The target is a polymerase nucleotidyl transferase domain-containing protein from Gammaproteobacteria.

Target sequence: MNETNDSNISISPREHAIVRDILKKYIAQYDVWAFGSRVKGPHKPYSDLDLVVMSNQPLEIGVYSDLVDAFTESDLPWKVDIVDWSTTSATFRDIILQRRCLIQKGNEPISKVDLK

Starting nanobody, numbered sequentially along its chain: DVQLVESGGGLVQPGGSLRLSCAASGFTFSSYTMGWFRQAPGKEREFIGAIRGGTGSTYYAISERGRFTISRDNSKNTLYLQMNSLRPEDTAVYYCAAQRYPYGSVRHSLLYNYWGQGTLVTVSS

Predicted complex (target, then binder):
């Protein structure tokens, strides 16, 4: 259980498990945060889930493609949008940092990510 | 140097169809992800859809529900938006945009580096 994560992200426990399993399978090494309407609110039942992968270099195309394909083929009733932190602007970073919720803690001591 | 120019906008009746074009120059068109956005008066700019460079994979906002089709012709450096079954709520200025990074999220406007000036679409009976 992590009720705080479930309470902080407007997705069902079943949906959360699907997301977590996919992230662990393809990008287990990265911290991943949820942001956007399902964290900040308000949202509609079909609103996308916005995720940001805390990368310090662009994700490899193959990894990104496999991840997107996995979400597209899943039973989730809404889309998952994957943002690569290393490709974001400072303005977008400020928006993400205002309201976010950790959905995956990376399993490796991967390089420090520049939050500025 | 980089230019994106939308065309094909105009007045159309509800239920009608319209095809928008976006002529691109000043970058390697085939490698960029291209997106369509729109902005109705008094509303925030809204993602419509995108098409990847390379693979040509397409992505659409759920709200479009299969009414719109995005395509590109890399030999002509042109992006297209076919809009069918138009409704008054589709009235907006339509923008094409280009994202330097060839993959990643396609729906956040702040990820797009280059923007056209827009073309007005009015759907009215």
């Amino acid at each position: 259980m992590n009720e705080t994560n479930d309470s902080n992200i407007s997705i069902s426990p079943r949906e959360h498990a699907i997301v977590r399993d996919i992230l662990k399978k393809y990008i287990a090494q990265y911290d991943v945060w949820a942001f956007g309407s399902r964290v900040k609110g308000p949202h509609k039942p079909y609103s996308d889930l916005d995720l940001v992968v805390m990368s310090n270099q662009p994700l490899e195309i193959g990894v990104y493609s496999d991840l997107v394909d996995a979400f597209t083929e899943s039973d989730l009733p809404w889309k998952v949008d994957i943002v690569d932190w290393s490709t974001t602007s400072a303005t977008f970073r400020d928006i993400i940092l205002q309201r976010r919720c950790l959905i995956q803690k990376g399993n490796e001591p991967i390089s420090k990510v520049d939050l500025k | 140097d980089v230019q994106l120019v939308e065309s094909g906008g105009g007045l159309v009746q509800p239920g009608g169809s319209l095809r928008l074009s976006c002529a691109a120059s000043g970058f390697t068109f085939s490698s960029y992800t291209m997106g369509w956005f729109r902005q109705a008066p008094g509303k925030e700019r809204e993602f419509i859809g995108a098409i990847r460079g390379g693979t040509g994979s397409t992505y659409y906002a759920i709200s479009e529900r299969g009414r719109f089709t995005i395509s590109r012709d890399n030999s002509k450096n042109t992006l297209y938006l076919q809009m069918n079954s138009l409704r008054p709520e589709d009235t907006a200025v339509y923008y094409c945009a280009a994202q330097r990074y060839p993959y990643g999220s396609v729906r956040h406007s702040l990820l797009y580096n280059y923007w056209g000036q827009g073309t007005l679409v009015t759907v009215s009976s």

All structures and effects come from a computational model's assessment of the interface, with nothing measured in the laboratory.

The binder replacement Tyr59→Lys, in CDR2, is predicted to improve binding and is carried forward. The tyrosine has no consistent contact with the target, whereas the lysine just reaches target Asp81, a strand residue. The contact is marginal, so the benefit may come from placing a positive charge near an acidic side chain, an attraction that does not require close packing.

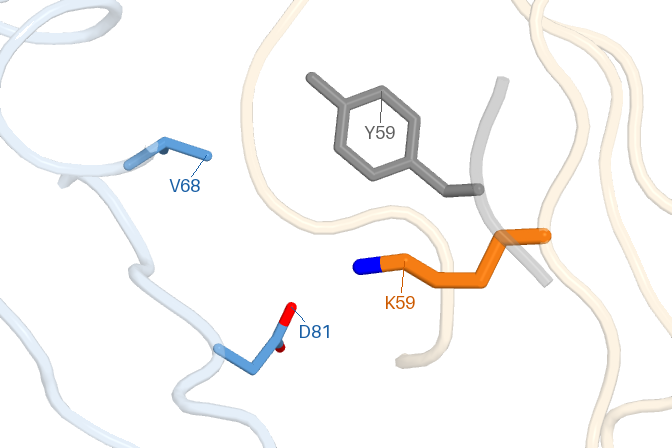
Binder Tyr59→Lys, with the old side chain in gray, the new one in orange, and target Val68 and Asp81 in blue. Throughout, dashed lines are the polar contacts of just the one model drawn; only those that persist from model to model count as bonds in the text.

With His108→Tyr in CDR3, the nanobody is predicted to bind worse than the best design so far, and histidine stays. The histidine rests against target Phe35 and Phe92 and hydrogen-bonds to target Asp50 and Asp81. The variant cannot be placed reliably on the target, so it is unclear whether the larger ring, the hydroxyl or the loss of the histidine's bonds is responsible.

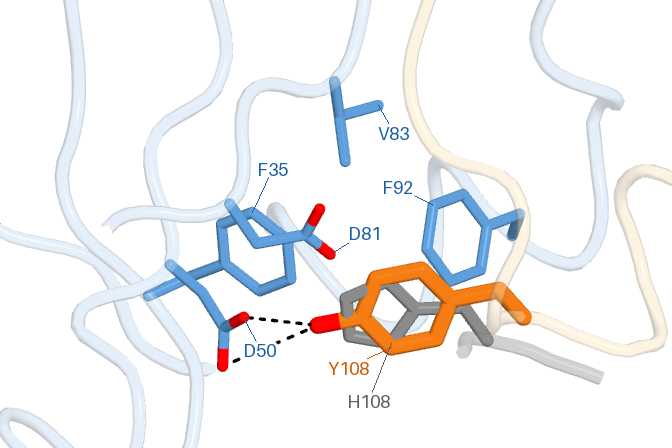
Binder His108→Tyr, shown with target Phe35, Asp50, Asp81, Val83 and Phe92.

His108→Phe, at the same binder position, leaves predicted binding about the same and is not adopted. Phenylalanine gives up the histidine's hydrogen bonds but still meets target Phe35 and Phe92, and it also lies against target Asp50 and Val83. Elsewhere, binder Arg52 gains a hydrogen bond to target Tyr64, and binder Tyr101 comes into contact with target Pro58. The new interactions appear roughly to offset those lost.

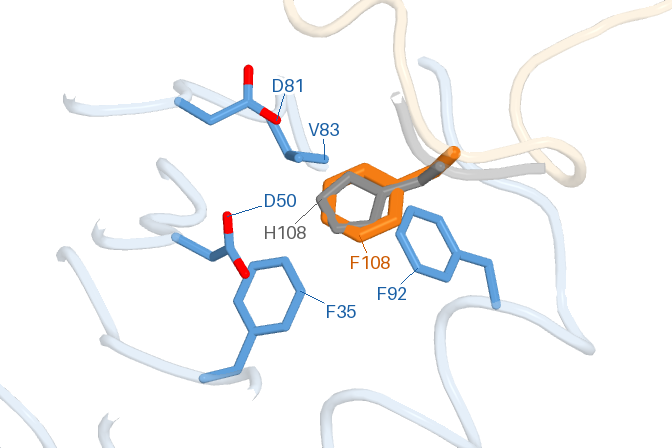
Binder His108→Phe among target Phe35, Asp50, Asp81, Val83 and Phe92.

For binder His108→Leu, the predicted effect is strongly negative, and the variant is set aside. No dependable model of the complex emerges for comparison with the histidine's contacts. Since phenylalanine is tolerated here, hydrophobicity alone seems insufficient: a flat ring may fit against target Phe35 and Phe92 in a way that a branched aliphatic chain cannot.

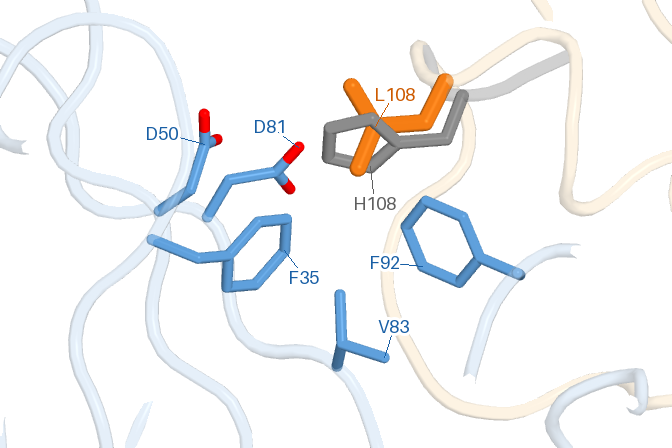
Binder His108→Leu, with target Phe35, Asp50, Asp81, Val83 and Phe92 drawn.

The CDR3 variant Arg107→Lys is predicted to bind better and becomes the best design so far. Like the arginine, the lysine forms salt bridges with target Asp48 and Asp50 and lies against target Asp48 and Asp81, so this acidic cluster keeps a positive partner. The neighboring binder His108 loses its hydrogen bond to target Asp50. These contacts do not explain the improvement.

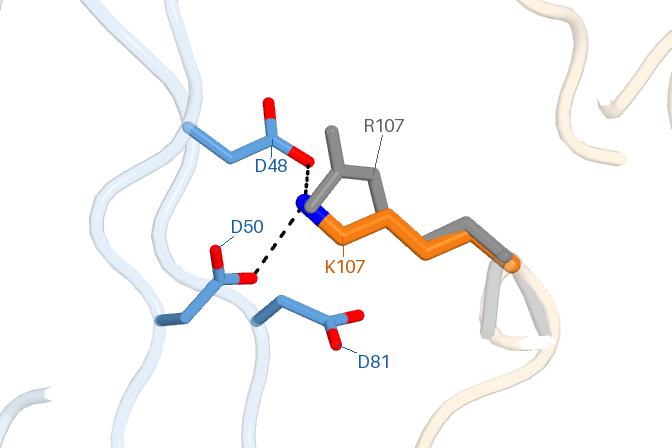
Binder Arg107→Lys beside target Asp48, Asp50 and Asp81.

Gly104→Phe/His108→Phe, both in CDR3, has a negative predicted effect and is not kept. At binder position 104, a backbone hydrogen bond to Tyr64, on a target helix, gives way to packing against that residue. Binder Phe108 loses the histidine's bond to target Asp81 and adds contact with target Asp50 and Val83. Because Phe108 alone is neutral in an earlier background, bulk at position 104 is the likelier cause, although this variant does not isolate it.

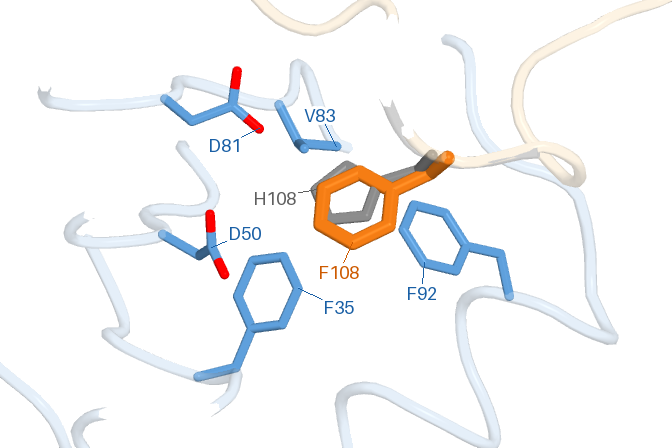
The binder's His108→Phe replacement, with target Phe35, Asp50, Asp81, Val83 and Phe92.

The variant Tyr103→Glu, also in CDR3, is predicted to bind about as well as the best design so far, which keeps its tyrosine. The aromatic ring lies against the target's helical residues Ile61 and Tyr64, while glutamate retains only the contact with Tyr64. Neither the ring nor its reach to Ile61 therefore seems essential in this background.

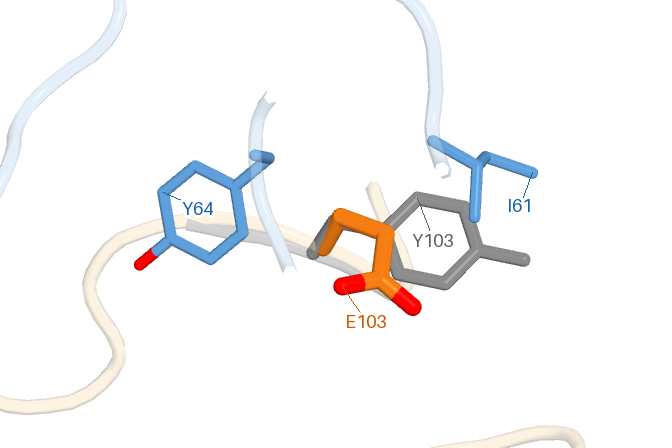
Binder Tyr103→Glu next to target Ile61 and Tyr64.

Further along CDR3, Leu110→Gln has an essentially neutral predicted effect and is not carried forward. Leucine touches Thr91 and Phe92 on a target helix. Glutamine stays on Phe92 and meets target Ile95 in place of Thr91. Its methylene groups may supply enough nonpolar surface to stand in for leucine, despite the polar amide at its tip.

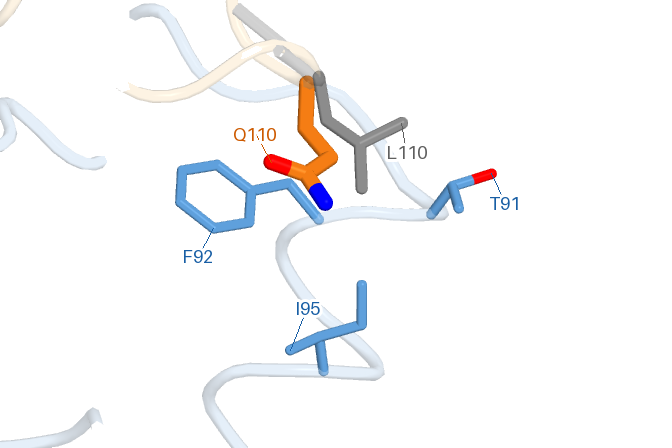
Binder Leu110→Gln with target Thr91, Phe92 and Ile95.

With Leu111→Ile at the next CDR3 position, the nanobody is predicted to bind worse, so leucine remains. Leucine spans target Thr88, in a loop, and target Phe92, whereas isoleucine reaches only Phe92. The two side chains are equal in size and similarly hydrophobic, which points to shape: branching closer to the backbone probably fits this surface less well.

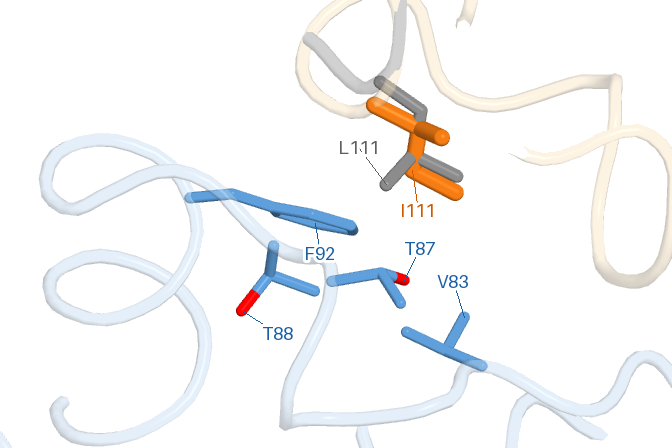
Binder Leu111→Ile, shown with target Val83, Thr87, Thr88 and Phe92.

Lys59→Tyr/Ser105→Asp, spanning CDR2 and CDR3, is predicted to bind far worse and is discarded. In the best design so far, binder Lys59 forms a salt bridge with target Asp81. Binder Ser105 hydrogen-bonds to the same aspartate, pairs backbone to backbone with target Ile82 and touches target Val83. The variant has no trustworthy bound arrangement. Removing a positive charge and adding a negative one beside Asp81 plausibly causes repulsion, but the share of each replacement is unknown.

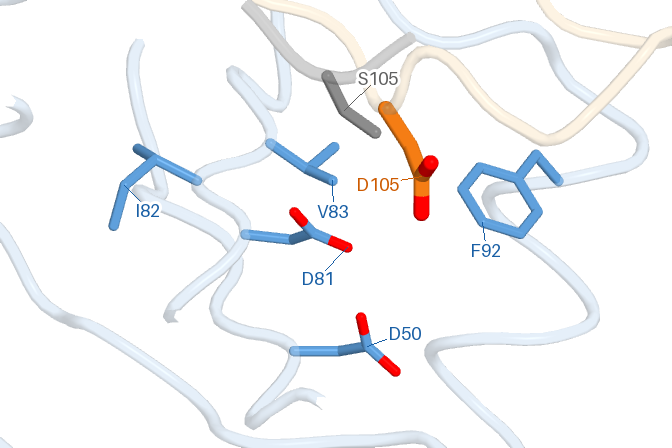
Binder Ser105→Asp with target Asp50, Asp81, Ile82, Val83 and Phe92.

The predicted effect of Gly104→His in CDR3 is strongly negative, and glycine is retained. The backbone hydrogen bond to target Tyr64 disappears, and the histidine instead lies against target Asp84 and Thr87, hydrogen-bonding to the latter. These new contacts evidently do not compensate. As with phenylalanine here, a ring may push the binder's backbone away from the position in which it bonds to Tyr64.

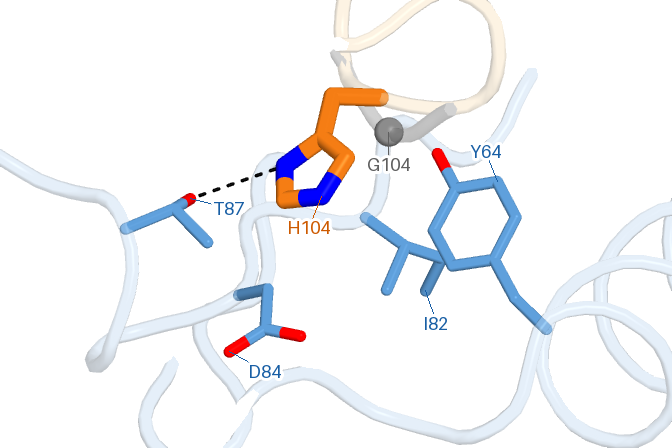
Binder Gly104→His among target Tyr64, Ile82, Asp84 and Thr87.

The CDR3 variant Gly104→Ser/His108→Phe is predicted to bind far better, and both replacements enter the best design so far. Binder Ser104 preserves the backbone hydrogen bond to target Tyr64 and adds a bond to the backbone of target Asp84. Binder Phe108 gives up the histidine's bond to target Asp81 and sits against the nonpolar target residues Phe35, Val83 and Phe92. In CDR2, Arg52 now both hydrogen-bonds to and leans on target Tyr64.

Serine appears small enough to fit where rings do not, while offering a hydroxyl that glycine lacks. The earlier neutral result for Phe108 suggests that the serine matters, but it is not tested alone, so the gain belongs to the pair.

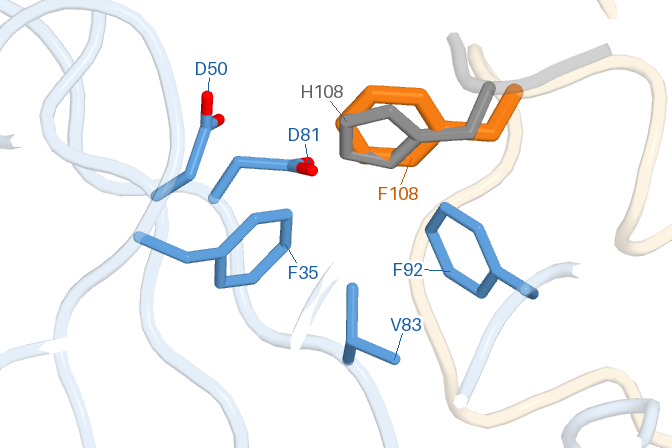
Binder His108→Phe, drawn with target Phe35, Asp50, Asp81, Val83 and Phe92.

For Lys107→Asn in CDR3, predicted binding is much worse, and lysine stays. The lysine forms salt bridges with target Asp48 and Asp50 and rests against target Asp81. The asparagine variant cannot be positioned with confidence, so its contacts are unknown. A short, neutral amide cannot make those salt bridges, which suggests that the acidic cluster needs a long, positively charged partner.

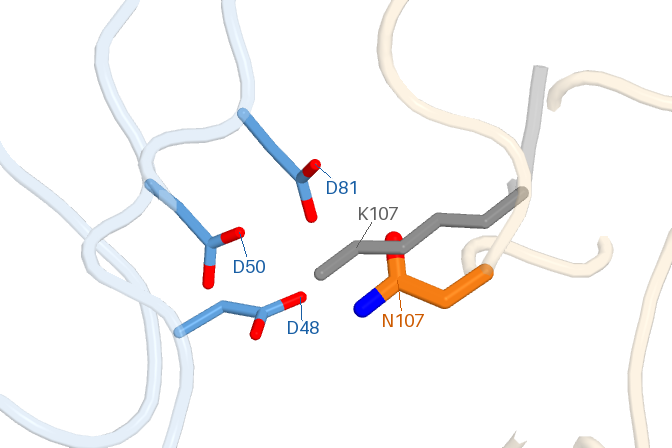
Binder Lys107→Asn beside target Asp48, Asp50 and Asp81.

Arg52→Val/Leu110→Val, in CDR2 and CDR3, has a strongly negative predicted effect and is not adopted. Binder Arg52 hydrogen-bonds to and lies against target Tyr64, but valine there makes no lasting contact. At binder position 110, valine keeps target Phe92 and loses Thr91. Both side chains may simply be too short. Glutamine at 110 also loses Thr91 without penalty, hinting that Arg52 matters more, though the two effects are not separated.

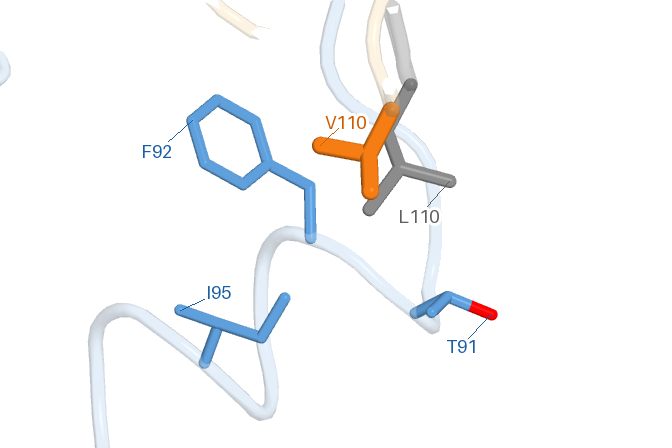
Binder Leu110→Val with target Thr91, Phe92 and Ile95.

With Tyr103→Asn/Lys107→Arg in CDR3, the nanobody is predicted to bind worse, and neither replacement is kept. Asparagine maintains the tyrosine's contacts with target Ile61 and Tyr64 and adds a hydrogen bond to the backbone of target Leu59. Arginine keeps the salt bridges to target Asp48 and Asp50 and extends them to Asp81, while binder Leu110 loses touch with target Thr91. The decline is not readily explained by these contacts. It agrees with the earlier preference for lysine, but the asparagine may also contribute.

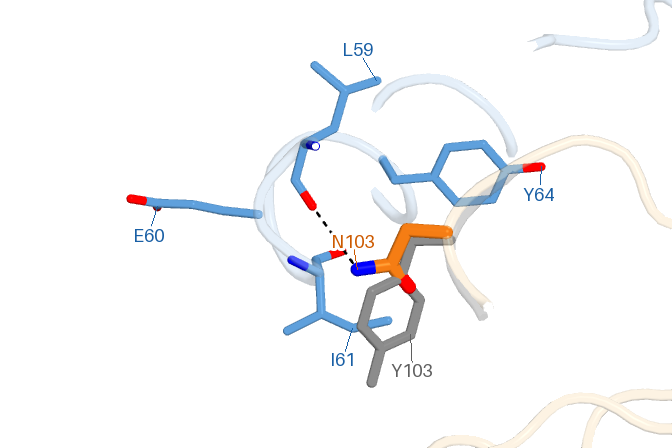
Binder Tyr103→Asn, shown with target Leu59, Glu60, Ile61 and Tyr64.

The CDR3 variant Leu111→His is predicted to bind much worse and is set aside. Leucine fits against target Thr88 and Phe92, whereas the histidine variant yields no reliable complex. Taken with the isoleucine result, this suggests a site sensitive to shape, where a rigid, polar ring is a poor substitute for leucine.

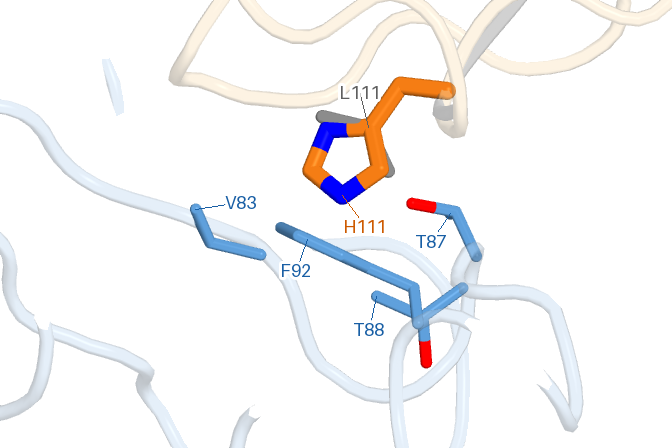
Binder Leu111→His, superimposed on the earlier design's pose, with target Val83, Thr87, Thr88 and Phe92.

For Lys59→Tyr/Phe108→Tyr, in CDR2 and CDR3, the predicted effect is negative, leaving the best design so far unchanged. Binder position 59 loses its salt bridge to target Asp81 and no longer engages the target consistently. Binder Tyr108 keeps the ring contacts with target Phe35, Val83 and Phe92 and adds a hydrogen bond to target Asp50. The lost charge pair may outweigh that bond, but tyrosine is disfavored at each position in earlier comparisons, so either could contribute.

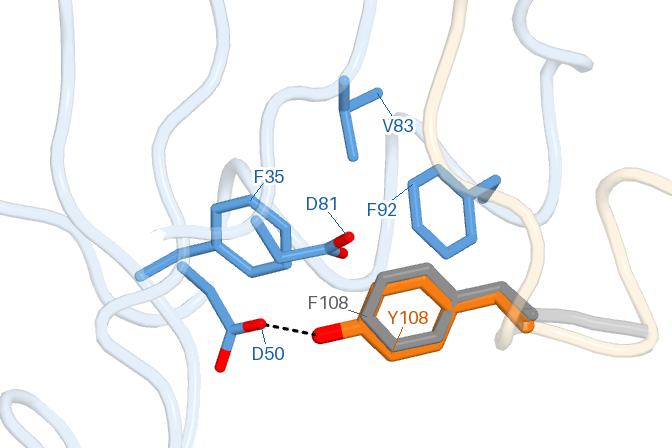
Binder Phe108→Tyr among target Phe35, Asp50, Asp81, Val83 and Phe92.

Phe108→Gly in CDR3 is predicted to make binding far worse and is not retained. It removes the whole side chain that lies against target Phe35, Val83 and Phe92, and the variant's placement on the target is uncertain. The likely cost is an uncovered hydrophobic patch, perhaps compounded by a more flexible loop.

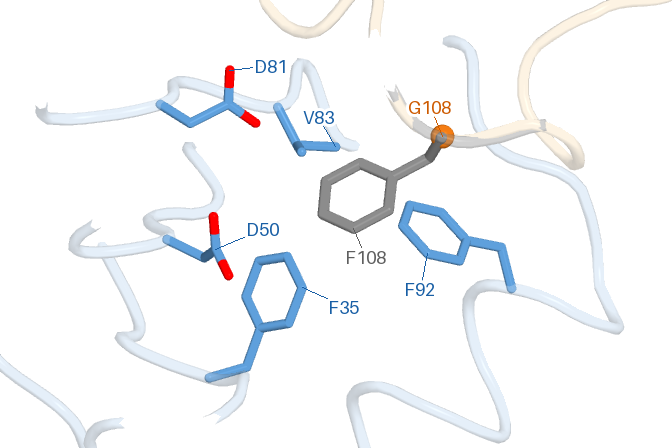
Binder Phe108→Gly, superimposed on the earlier design's pose, with target Phe35, Asp50, Asp81, Val83 and Phe92.

The best design overall is Tyr59→Lys/Gly104→Ser/Arg107→Lys/His108→Phe. It is predicted to bind far better than the starting nanobody, and its interface is modelled with confidence.

Its sequence: DVQLVESGGGLVQPGGSLRLSCAASGFTFSSYTMGWFRQAPGKEREFIGAIRGGTGSTKYAISERGRFTISRDNSKNTLYLQMNSLRPEDTAVYYCAAQRYPYSSVKFSLLYNYWGQGTLVTVSS

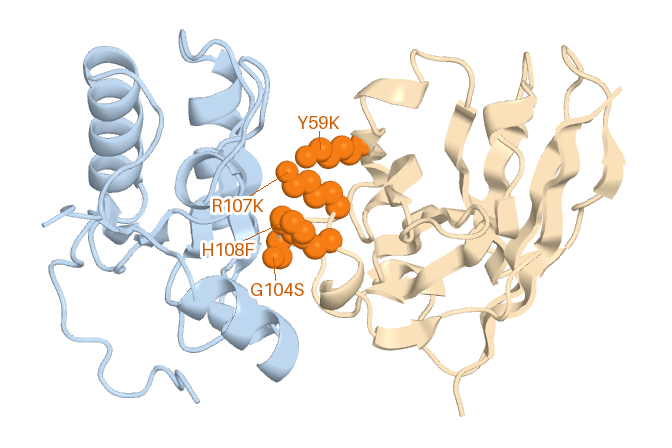
The whole final complex, with the target in pale blue, the binder in pale orange and the side chains that differ from the start as orange spheres.

Against this target, the predictions favor an interface carried by CDR3 with support from CDR2. The target's acidic cluster of Asp48, Asp50 and Asp81 is best met by lysines at binder positions 59 and 107, alongside binder Ser105, which also pairs with the target strand at Ile82. Arginine is a lesser option at 107. The adjoining nonpolar surface of target Phe35, Val83 and Phe92 favors a flat ring at binder position 108, ideally phenylalanine combined with a small, hydrogen-bonding serine at 104. Leucine is preferred at binder position 111, against target Thr88 and Phe92, and binder Arg52 appears worth keeping against target Tyr64. Binder positions 103 and 110 allow more latitude, accepting glutamate and glutamine respectively.

The predictions disfavor bulky rings at binder position 104, asparagine at 107, leucine, glycine or tyrosine at 108, and isoleucine or histidine at 111. On the less direct evidence of paired replacements, they also argue against shortening binder residues 52 and 110 together to valine, and against making the binder more negative where it faces target Asp81.